The target is a Streptomyces protein annotated as a serine protease, possibly just one domain of it. Its binding site consists of a long loop, a neighbouring strand and the start of a helix.

Target sequence: MTRFLVLAAALALTALTAPAQAAQSALPGNWLQISVTKGDDHSSDTRGALLLCNDIPQGHARAAEACEQLRAARGDIRAVPEREGFCTLVYAPVTASARGQWNGRPVQYEQTFGNKCEMAMRTGAVFALED

The binder is an antibody Fv, the variable domains of a heavy chain (HC) and a light chain (LC): VH: QVQLVQSGAEVKKTGSSVKVSCKASGYTFTDYWIHWVRQAPGQALEWMGHFFPKSDTTKYNDKFKGRVTLTVDRSMSTAYMELSSLRSEDTAMYYCKTHRNSFDYWGQGTMVTVSS VL: DIVMTQSPDSLAVSLGERATINCKSSQSLYYSDLGKNLLTWYQQKPGQPPKLLIYWASTRESGVPDRFSGSGSGTDFTLTISSLQAEDVAVYYCQNLLSSPYTFGQGTKVEIK

Here is the predicted structure of the unmutated complex.
């Protein structure tokens, strides 16, 4: 089987050299590859997680809350209700990005916010990546 | 040269709405919060809300609960404040201002007078 | 909401003398990520919009005369005009920038004695 996977794995070795994008597109259900990029000129300060909402919520410390918010919004991050909250008026830009699936629909999201507090107001717990 | 130019004075009746414009120039409009602050005659300054044009993020002072709407037109570099269900106590000078840390510039103000 | 309370409400000071305006917030304005107190001071002359004087409690804005200084931390802040000039007659406001709503103090009117 594993050596037949090497001939089908010439395709699978091609799949290994191709990013895991094909495997992500084949995953059923409700999941998002999320990231938060910090800074104005330092795009390399990025934190990411795979948010899994199919069964037990996983991906980050607030995954259960994030999955509930996404479920209520039917996987549309833009439809997550804006939260009440108190934000500091400090410019510290963050870019939230998500790519994945929700109930068979592809999800793609990217938005830059003036700071992490305003990101949390707009997106709830979806991008609550600590540190 | 940074400039915020507001629309002209308005005289309104109670129960109506007003929409004040604020045209920005001399900076990158989408990179700065735009704030709305009002001042009734002889009274203190009162923060109404802000808008971050890059993300369409808004925050309102709950005092105005559902009566204030902030919008922008990015192609025109213009911010708008609409206040509905006007009351006589809404008679005030309305300012737009930008803010990003130390970057702090104000429009000339728009007087809104509300009478029965 | 953070309540900003200024004292006094009005102040009469002789030309060349020191004017001191106090601002107290109901909560600390210290923002640890910057190590700064997020408090601003504004000057407003009649018929004009406010003008920024001091940000981060103690940092003077470009073009503001040296006689204006800000001090304090946490919940207690002071604006000092070391030698009052005629053009300093105005109403002065503090503002919280730590937490929305970004509330102002009620203002302090400074006059020539």
């Amino acid at each position: 089987m594993t050596r037949f996977l090497v001939l089908a794995a010439a395709l699978a070795l091609t799949a290994l050299t191709a990013p895991a994008q094909a495997a992500q597109s084949a995953l059923p259900g409700n999941w998002l590859q999320i990231s938060v990029t910090k800074g104005d000129d330092h795009s390399s300060d990025t934190r990411g997680a795979l948010l899994l909402c199919n069964d037990i919520p996983q991906g980050h410390a607030r995954a259960a809350e994030a999955c509930e918010q996404l479920r209520a919004a039917r996987g549309d991050i833009r439809a997550v209700p804006e939260r009440e909250g108190f934000c500091t008026l400090v410019y510290a830009p963050v870019t939230a990005s998500a790519r994945g699936q929700w109930n068979g629909r592809p999800v793609q999201y990217e938005q830059t916010f003036g700071n992490k507090c305003e990101m949390a107001m707009r997106t709830g717990a979806v991008f609550a990546l600590e540190d | 040269q940074v400039q915020l130019v507001q629309s002209g004075a308005e005289v309104k009746k109670t129960g109506s709405s007003v929409k004040v414009s604020c045209k920005a120039s001399g900076y990158t409009f989408t990179d700065y919060w735009i704030h709305w602050v009002r001042q009734a005659p002889g009274q203190a300054l009162e923060w109404m809300g802000h808008f971050f044009p890059k993300s369409d993020t808004t925050k309102y002072n709950d005092k105005f609960k559902g009566r204030v709407t902030l919008t922008v037109d990015r192609s025109m570099s213009t911010a708008y404040m609409e206040l509905s269900s006007l009351r006589s106590e809404d008679t005030a000078m309305y300012y737009c201002k930008t803010h990003r840390n130390s970057f702090d510039y104000w429009g000339q103000g728009t007087m809104v007078t509300v009478s029965s | 909401d953070i309540v900003m309370t200024q004292s006094p409400d009005s102040l009469a000071v002789s030309l060349g003398e020191r004017a001191t305006i106090n601002c107290k917030s109901s909560q600390s304005l210290y923002y640890s990520d910057l190590g700064k107190n997020l408090l601003t001071w504004y000057q407003q002359k009649p018929g004009q919009p406010p003008k920024l004087l001091i940000y981060w409690a103690s940092t003077r804005e470009s073009g503001v005369p040296d006689r204006f200084s800000g001090s304090g931390s946490g919940t207690d802040f002071t604006l000092t005009i070391s030698s009052l000039q005629a053009e300093d007659v105005a109403v002065y406001y503090c503002q919280n920038l730590l937490s929305s709503p970004y509330t102002f103090g009620q203002g302090t009117k400074v006059e020539i004695k």

Numbering is sequential along each chain, and residues without an HC or LC label belong to the target. The target's loop presents F86 to P93, its strand Q111 to F113, and its helix K116 and E118. All structures and binding effects described here are predicted by computation rather than measured in a laboratory. Each trial is built on and compared with the template, the best design so far.

Trial 1 changes HC F to Y at position 52 and LC L to V at position 38, and the modelled interface improves. HC Y52 still lies against F113 and G114 but leaves Y91, while the shorter LC V38 keeps V90 and gives up T88. Elsewhere, HC R100 and HC N101 gain contacts with Y91, and LC D33 forms a salt bridge with K116, so the benefit may be indirect. Both edits enter the template.

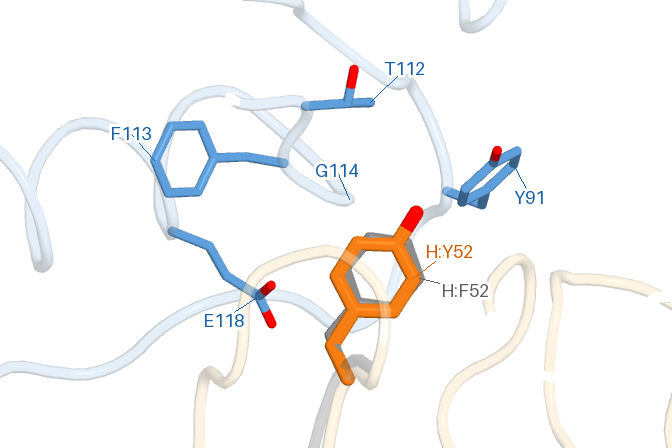
HC F to Y at position 52, with the old side chain gray, the new one orange, and target residues including Y91, F113 and G114 blue. Dashes in these pictures mark polar contacts in a single prediction; some don't hold up in repeat predictions, and the text doesn't count them.

Trial 2 makes three HC edits: T to S at position 57, R to G at 100 and N to D at 101. Computed binding goes up. HC D101 keeps the hydrogen bond to the Y91 backbone and adds contact with V90, while HC S57 stays peripheral. HC G100 loses arginine's hold on Y91, but HC D31 and HC Y32 now engage that residue, and HC H99 bonds to the L89 backbone. Removing the arginine may let the loop settle closer, outweighing hydrogen bonds lost at E118 and G85. All three edits are kept.

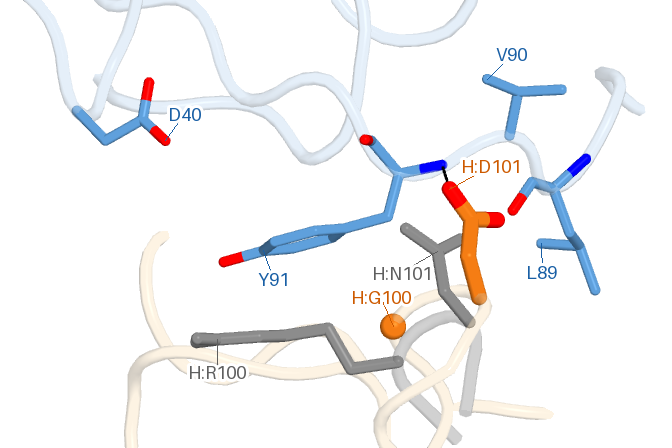
HC R to G at position 100 and N to D at 101, beside L89, V90 and Y91.

Trial 3 combines HC K to R at position 54, HC D to E at 101 and LC Y to H at 102. The design ranks far lower, and its placement is too uncertain to read contacts from. In the template, these positions hydrogen-bond with Q111, Y91 and C87 respectively, so even modest substitutions put three separate attachments at risk.

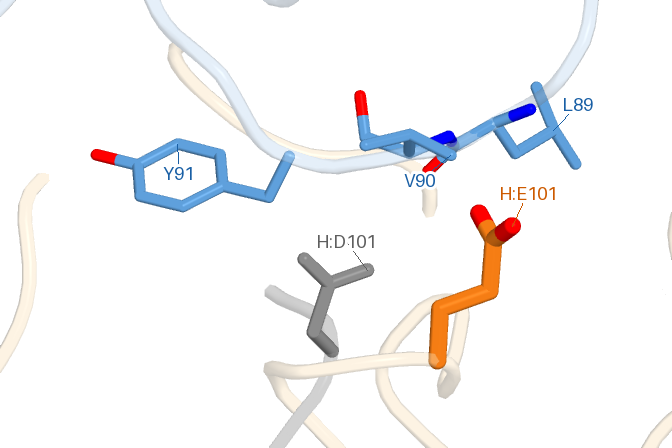
HC D to E at position 101, near L89, V90 and Y91.

With LC Y to F at position 31 and Y to N at 102, trial 4 sends computed binding sharply down. No reliable bound structure emerges. Phenylalanine could plausibly preserve the ring contact with T88 and V90, so suspicion falls more on asparagine, which is probably too short to replace LC Y102 against C87 and L89.

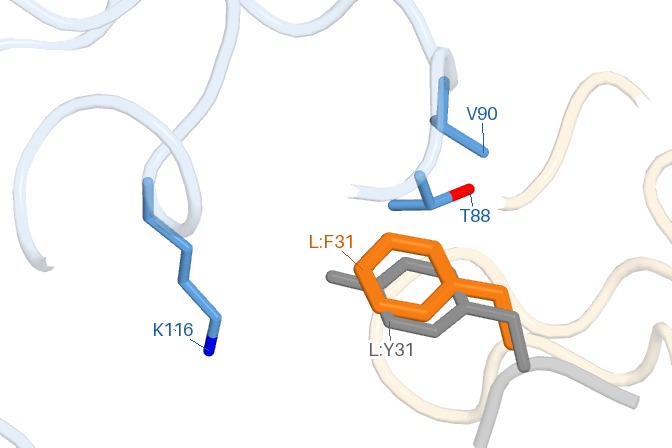
LC Y to F at position 31, overlaid on the template's pose near T88 and V90.

In trial 5, LC S to R at position 100 and Y to W at 102 make the modelled interface deteriorate badly. The arginine replaces faint contacts with a salt bridge to E118. Tryptophan rests against T88 and L89 but loses tyrosine's hydrogen bond to the C87 backbone, and LC L97 loses one to T88. A new charge pair evidently does not guarantee a net gain.

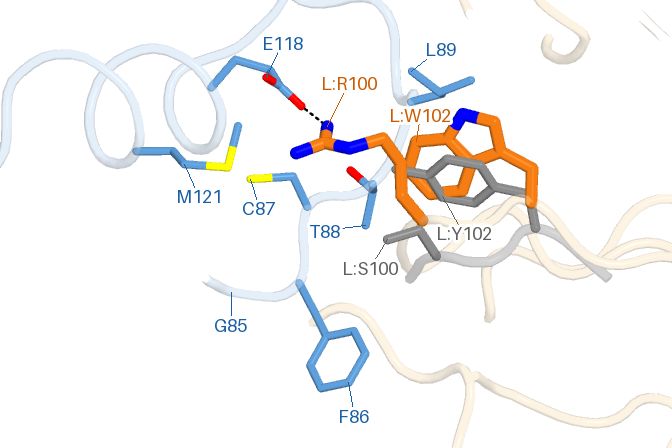
LC S to R at position 100 and Y to W at 102, with C87, T88, L89 and E118.

Trial 6 changes HC W to Y at position 33, S to D at 55 and D to F at 56. It ranks much lower, with no dependable placement. HC W33 spans L89, V90, Y91 and G114 in the template, which a smaller ring may fail to do. The new charge at HC position 55, next to F113, could also contribute.

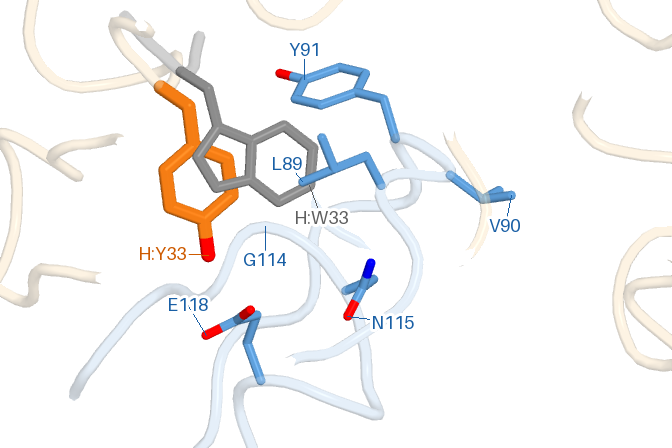
HC W to Y at position 33, overlaid on the template's pose among L89, V90, Y91 and G114.

Trial 7 tries HC S to W at position 55, HC S to M at 57 and LC Y to D at 102. Computed binding falls steeply, and the bound arrangement is uncertain. Tryptophan may crowd the spot where HC S55 meets Q111 and F113, while aspartate removes an aromatic partner of the hydrophobic L89.

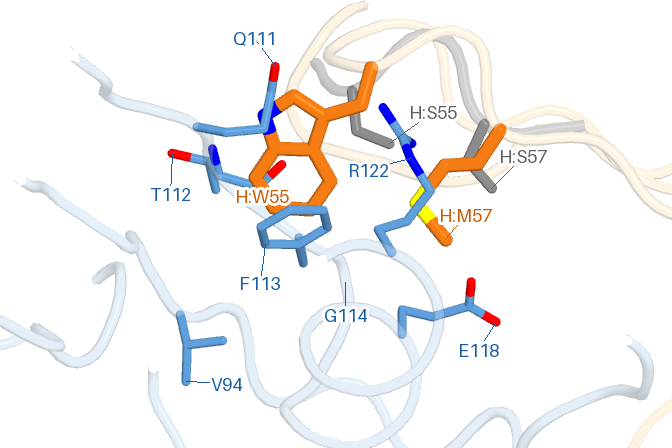
HC S to W at position 55 and S to M at 57, set on the template's pose near Q111, F113 and R122.

Trial 8 pairs HC K to P at position 59 with LC L to I at 34, and the ranking is essentially unchanged. The lysine only grazes the target, as does proline, and isoleucine meets V90 as leucine does. HC W33 gains contacts with N115 and E118 without evident benefit. The template stays as it is.

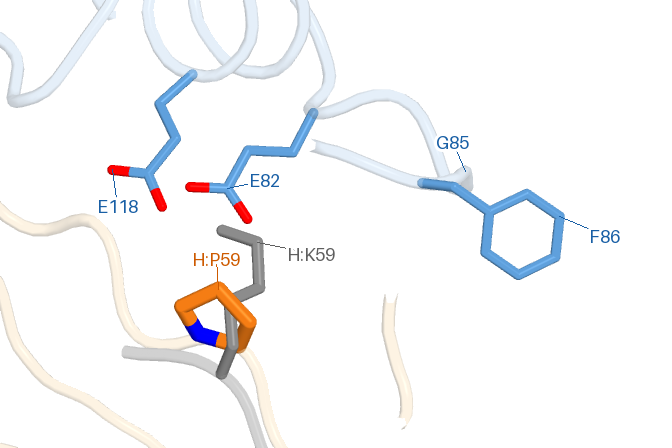
HC K to P at position 59, with E82, G85 and E118.

Trial 9 introduces HC Y to E at position 52, S to A at 55 and D to P at 101. The design ranks far lower and yields no trustworthy complex. Glutamate is probably a poor substitute for a ring against F113 and G114. Alanine removes a hydroxyl, and proline may distort the binder loop that holds V90 and Y91.

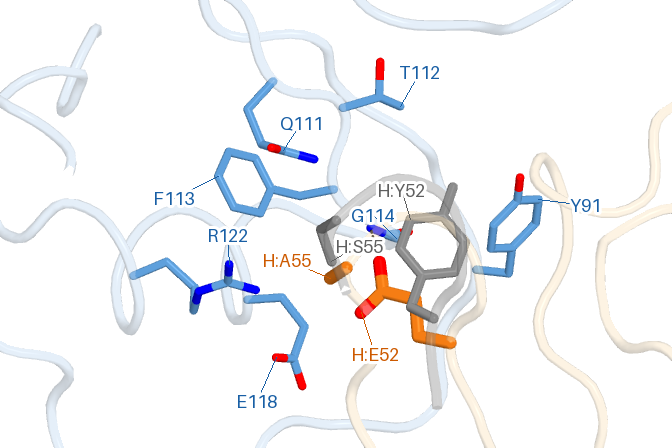
HC Y to E at position 52 and S to A at 55, beside Q111, F113 and G114.

In trial 10, HC D to K at position 31 joins LC L to D at 97 and LC Y to F at 102. Computed binding goes down. The first two positions keep their backbone hydrogen bonds, and HC K31 adds a salt bridge to D40. LC F102 touches T88 and L89 but lacks the hydroxyl that bonds to C87. That loss, or the charge of LC D97 beside L89, may explain the decline.

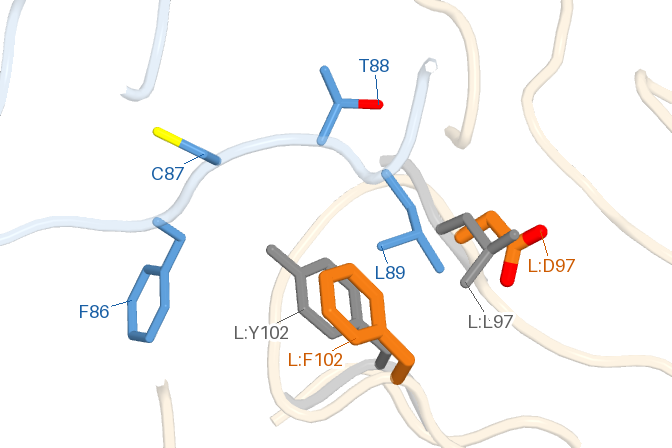
LC L to D at position 97 and Y to F at 102, with C87, T88 and L89.

Trial 11 changes HC D to E at position 56, LC Y to D at 31 and LC L to R at 97. It ranks far below the template, and its contacts cannot be assigned reliably. LC L97 normally sits against L89 while its backbone bonds to the loop, an arrangement a long, charged arginine could upset. The other edits may share responsibility.

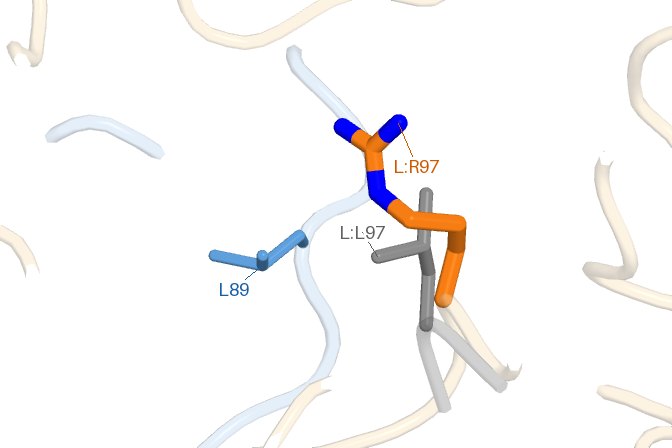
LC L to R at position 97, overlaid on the template's pose next to L89.

Trial 12 brings HC D to F at position 101, LC L to T at 97 and LC Y to E at 102, and computed binding drops heavily. The model finds no convincing placement. All three original residues touch the stretch from C87 to Y91 and hydrogen-bond to its backbone, so the loop probably loses support at several points.

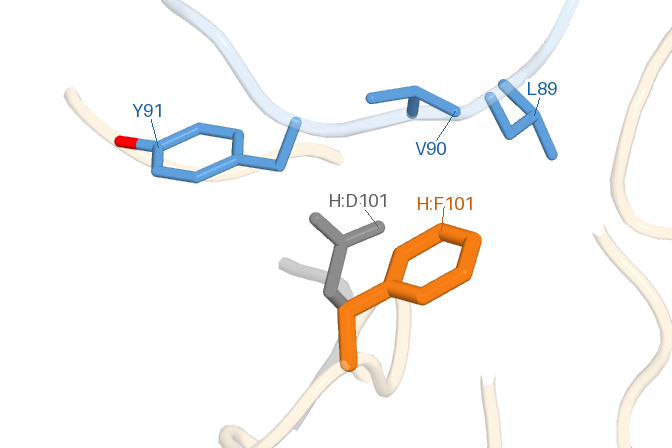
HC D to F at position 101, set on the template's pose near V90 and Y91.

With HC D to H at position 31, LC L to A at 97 and LC S to T at 100, the modelled interface deteriorates in trial 13. Each new residue keeps its predecessor's partners, so the contacts do not explain the result. Alanine may simply cover less of L89.

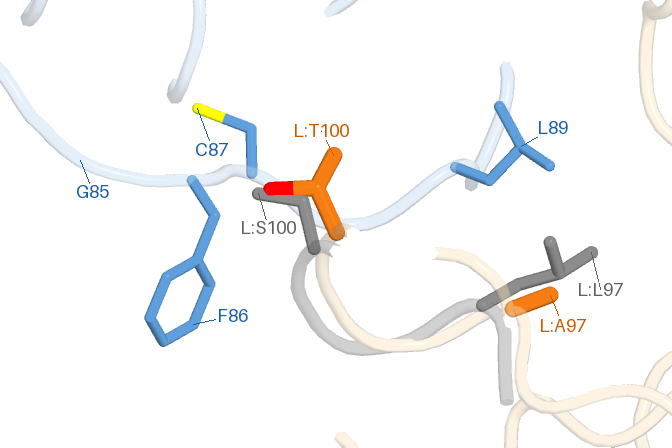
LC L to A at position 97 and S to T at 100, with F86, C87 and L89.

Trial 14 makes HC S to K at position 55 and D to I at 56. The design ranks much lower and has no well-defined pose. In the template, HC S55 fits against Q111 and F113 and shares a backbone hydrogen bond with R122, which HC D56 brushes. Adding a positive charge and removing a negative one near this arginine may be unfavourable, as may the extra bulk.

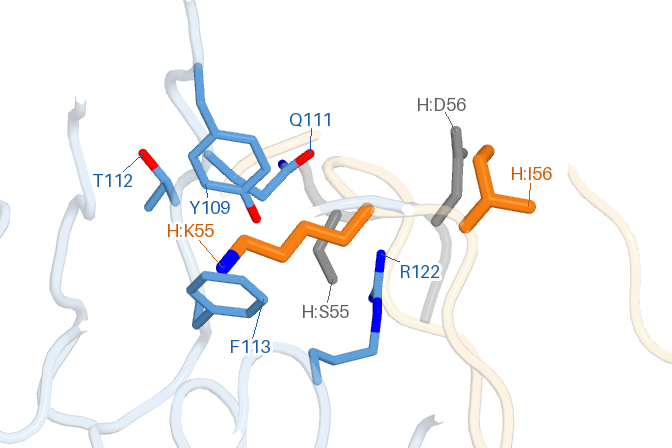
HC S to K at position 55 and D to I at 56, overlaid on the template's pose near Q111, F113 and R122.

Trial 15 combines HC H to L at position 35, LC Y to D at 31 and LC L to Y at 34. The modelled interface improves. HC L35 keeps the contact with L89, now as a nonpolar partner. LC D31 largely withdraws from T88 and V90, while LC Y34 extends beyond V90 to A92 and K116, perhaps compensating for the lost ring. All three edits are kept. LC D31 also appears in trial 11, which shows why one edit cannot be judged by its group's result.

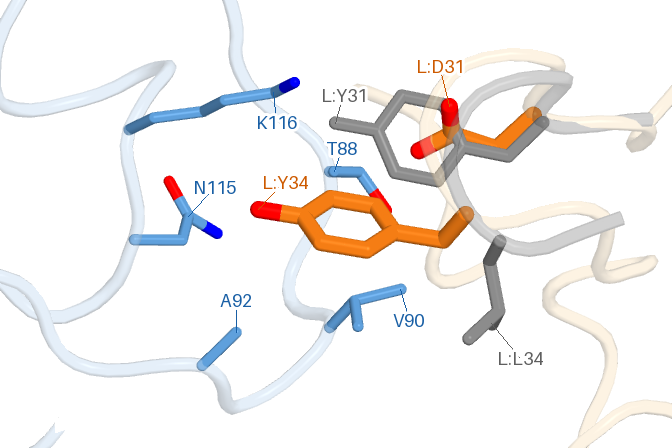
LC Y to D at position 31 and L to Y at 34, with T88, V90, A92 and K116.

Trial 16 tries HC S to T at position 57, LC D to L at 33 and LC L to R at 98. Computed binding holds about level. HC T57 gains a hydrogen bond to R122 and closer contact with E118, whereas LC L33 lets go of K116. LC R98 keeps its backbone bond to T88, which gains a hydrogen bond from LC D31 and loses one from LC L97. These changes appear to cancel, and the edits are not kept.

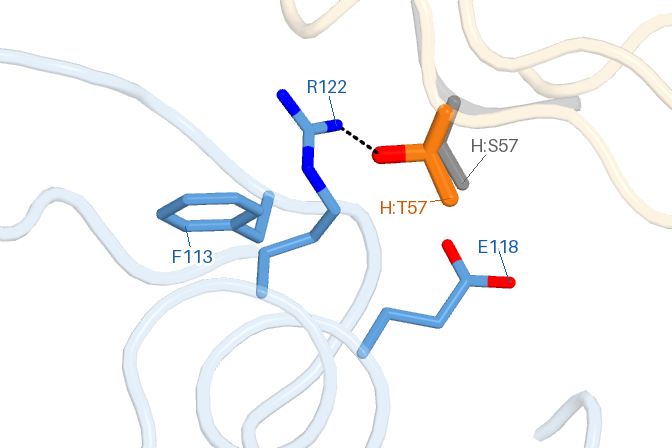
HC S to T at position 57, near F113, E118 and R122.

The best design is the template from trial 15, which carries the edits of trials 1, 2 and 15. It ranks far above the start, and its interface is predicted with confidence.

Final sequence: VH: QVQLVQSGAEVKKTGSSVKVSCKASGYTFTDYWILWVRQAPGQALEWMGHFYPKSDSTKYNDKFKGRVTLTVDRSMSTAYMELSSLRSEDTAMYYCKTHGDSFDYWGQGTMVTVSS VL: DIVMTQSPDSLAVSLGERATINCKSSQSLYDSDYGKNVLTWYQQKPGQPPKLLIYWASTRESGVPDRFSGSGSGTDFTLTISSLQAEDVAVYYCQNLLSSPYTFGQGTKVEIK

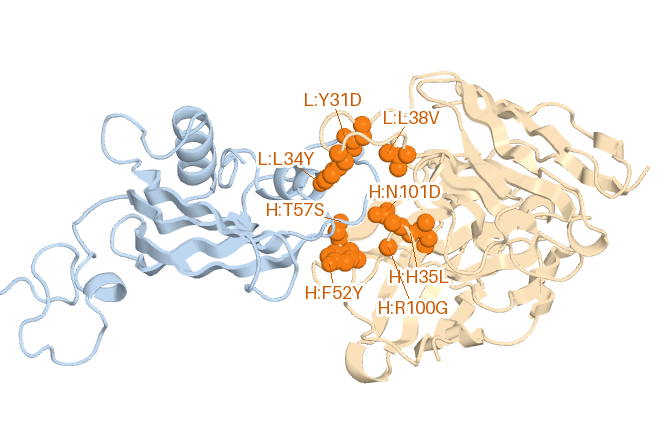
The final complex, with the target pale blue, the binder pale orange and side chains that differ from the start as orange spheres.

The predictions favor a binder that surrounds L89, V90 and Y91 with nonpolar and aromatic side chains while hydrogen-bonding to the loop's backbone. HC W33, HC L35, LC L97 and LC Y102 enclose L89, with LC Y34 and LC V38 against V90. The hydrogen bonds come from LC Y102, HC H99, HC D101 and the backbone of LC positions 97 and 98, and glycine is accepted at HC position 100. Along the strand, the favored pattern is an aromatic ring at HC position 52 and a small serine at HC position 55.

The predictions argue against replacing LC Y102, LC L97 or HC S55, and against glutamate, proline or phenylalanine at HC position 101, since every design with such an edit ranks lower. Because edits always come in groups, these preferences remain inferences. In these models, added salt bridges do not rescue a design that gives up its hydrogen bond to the C87 backbone.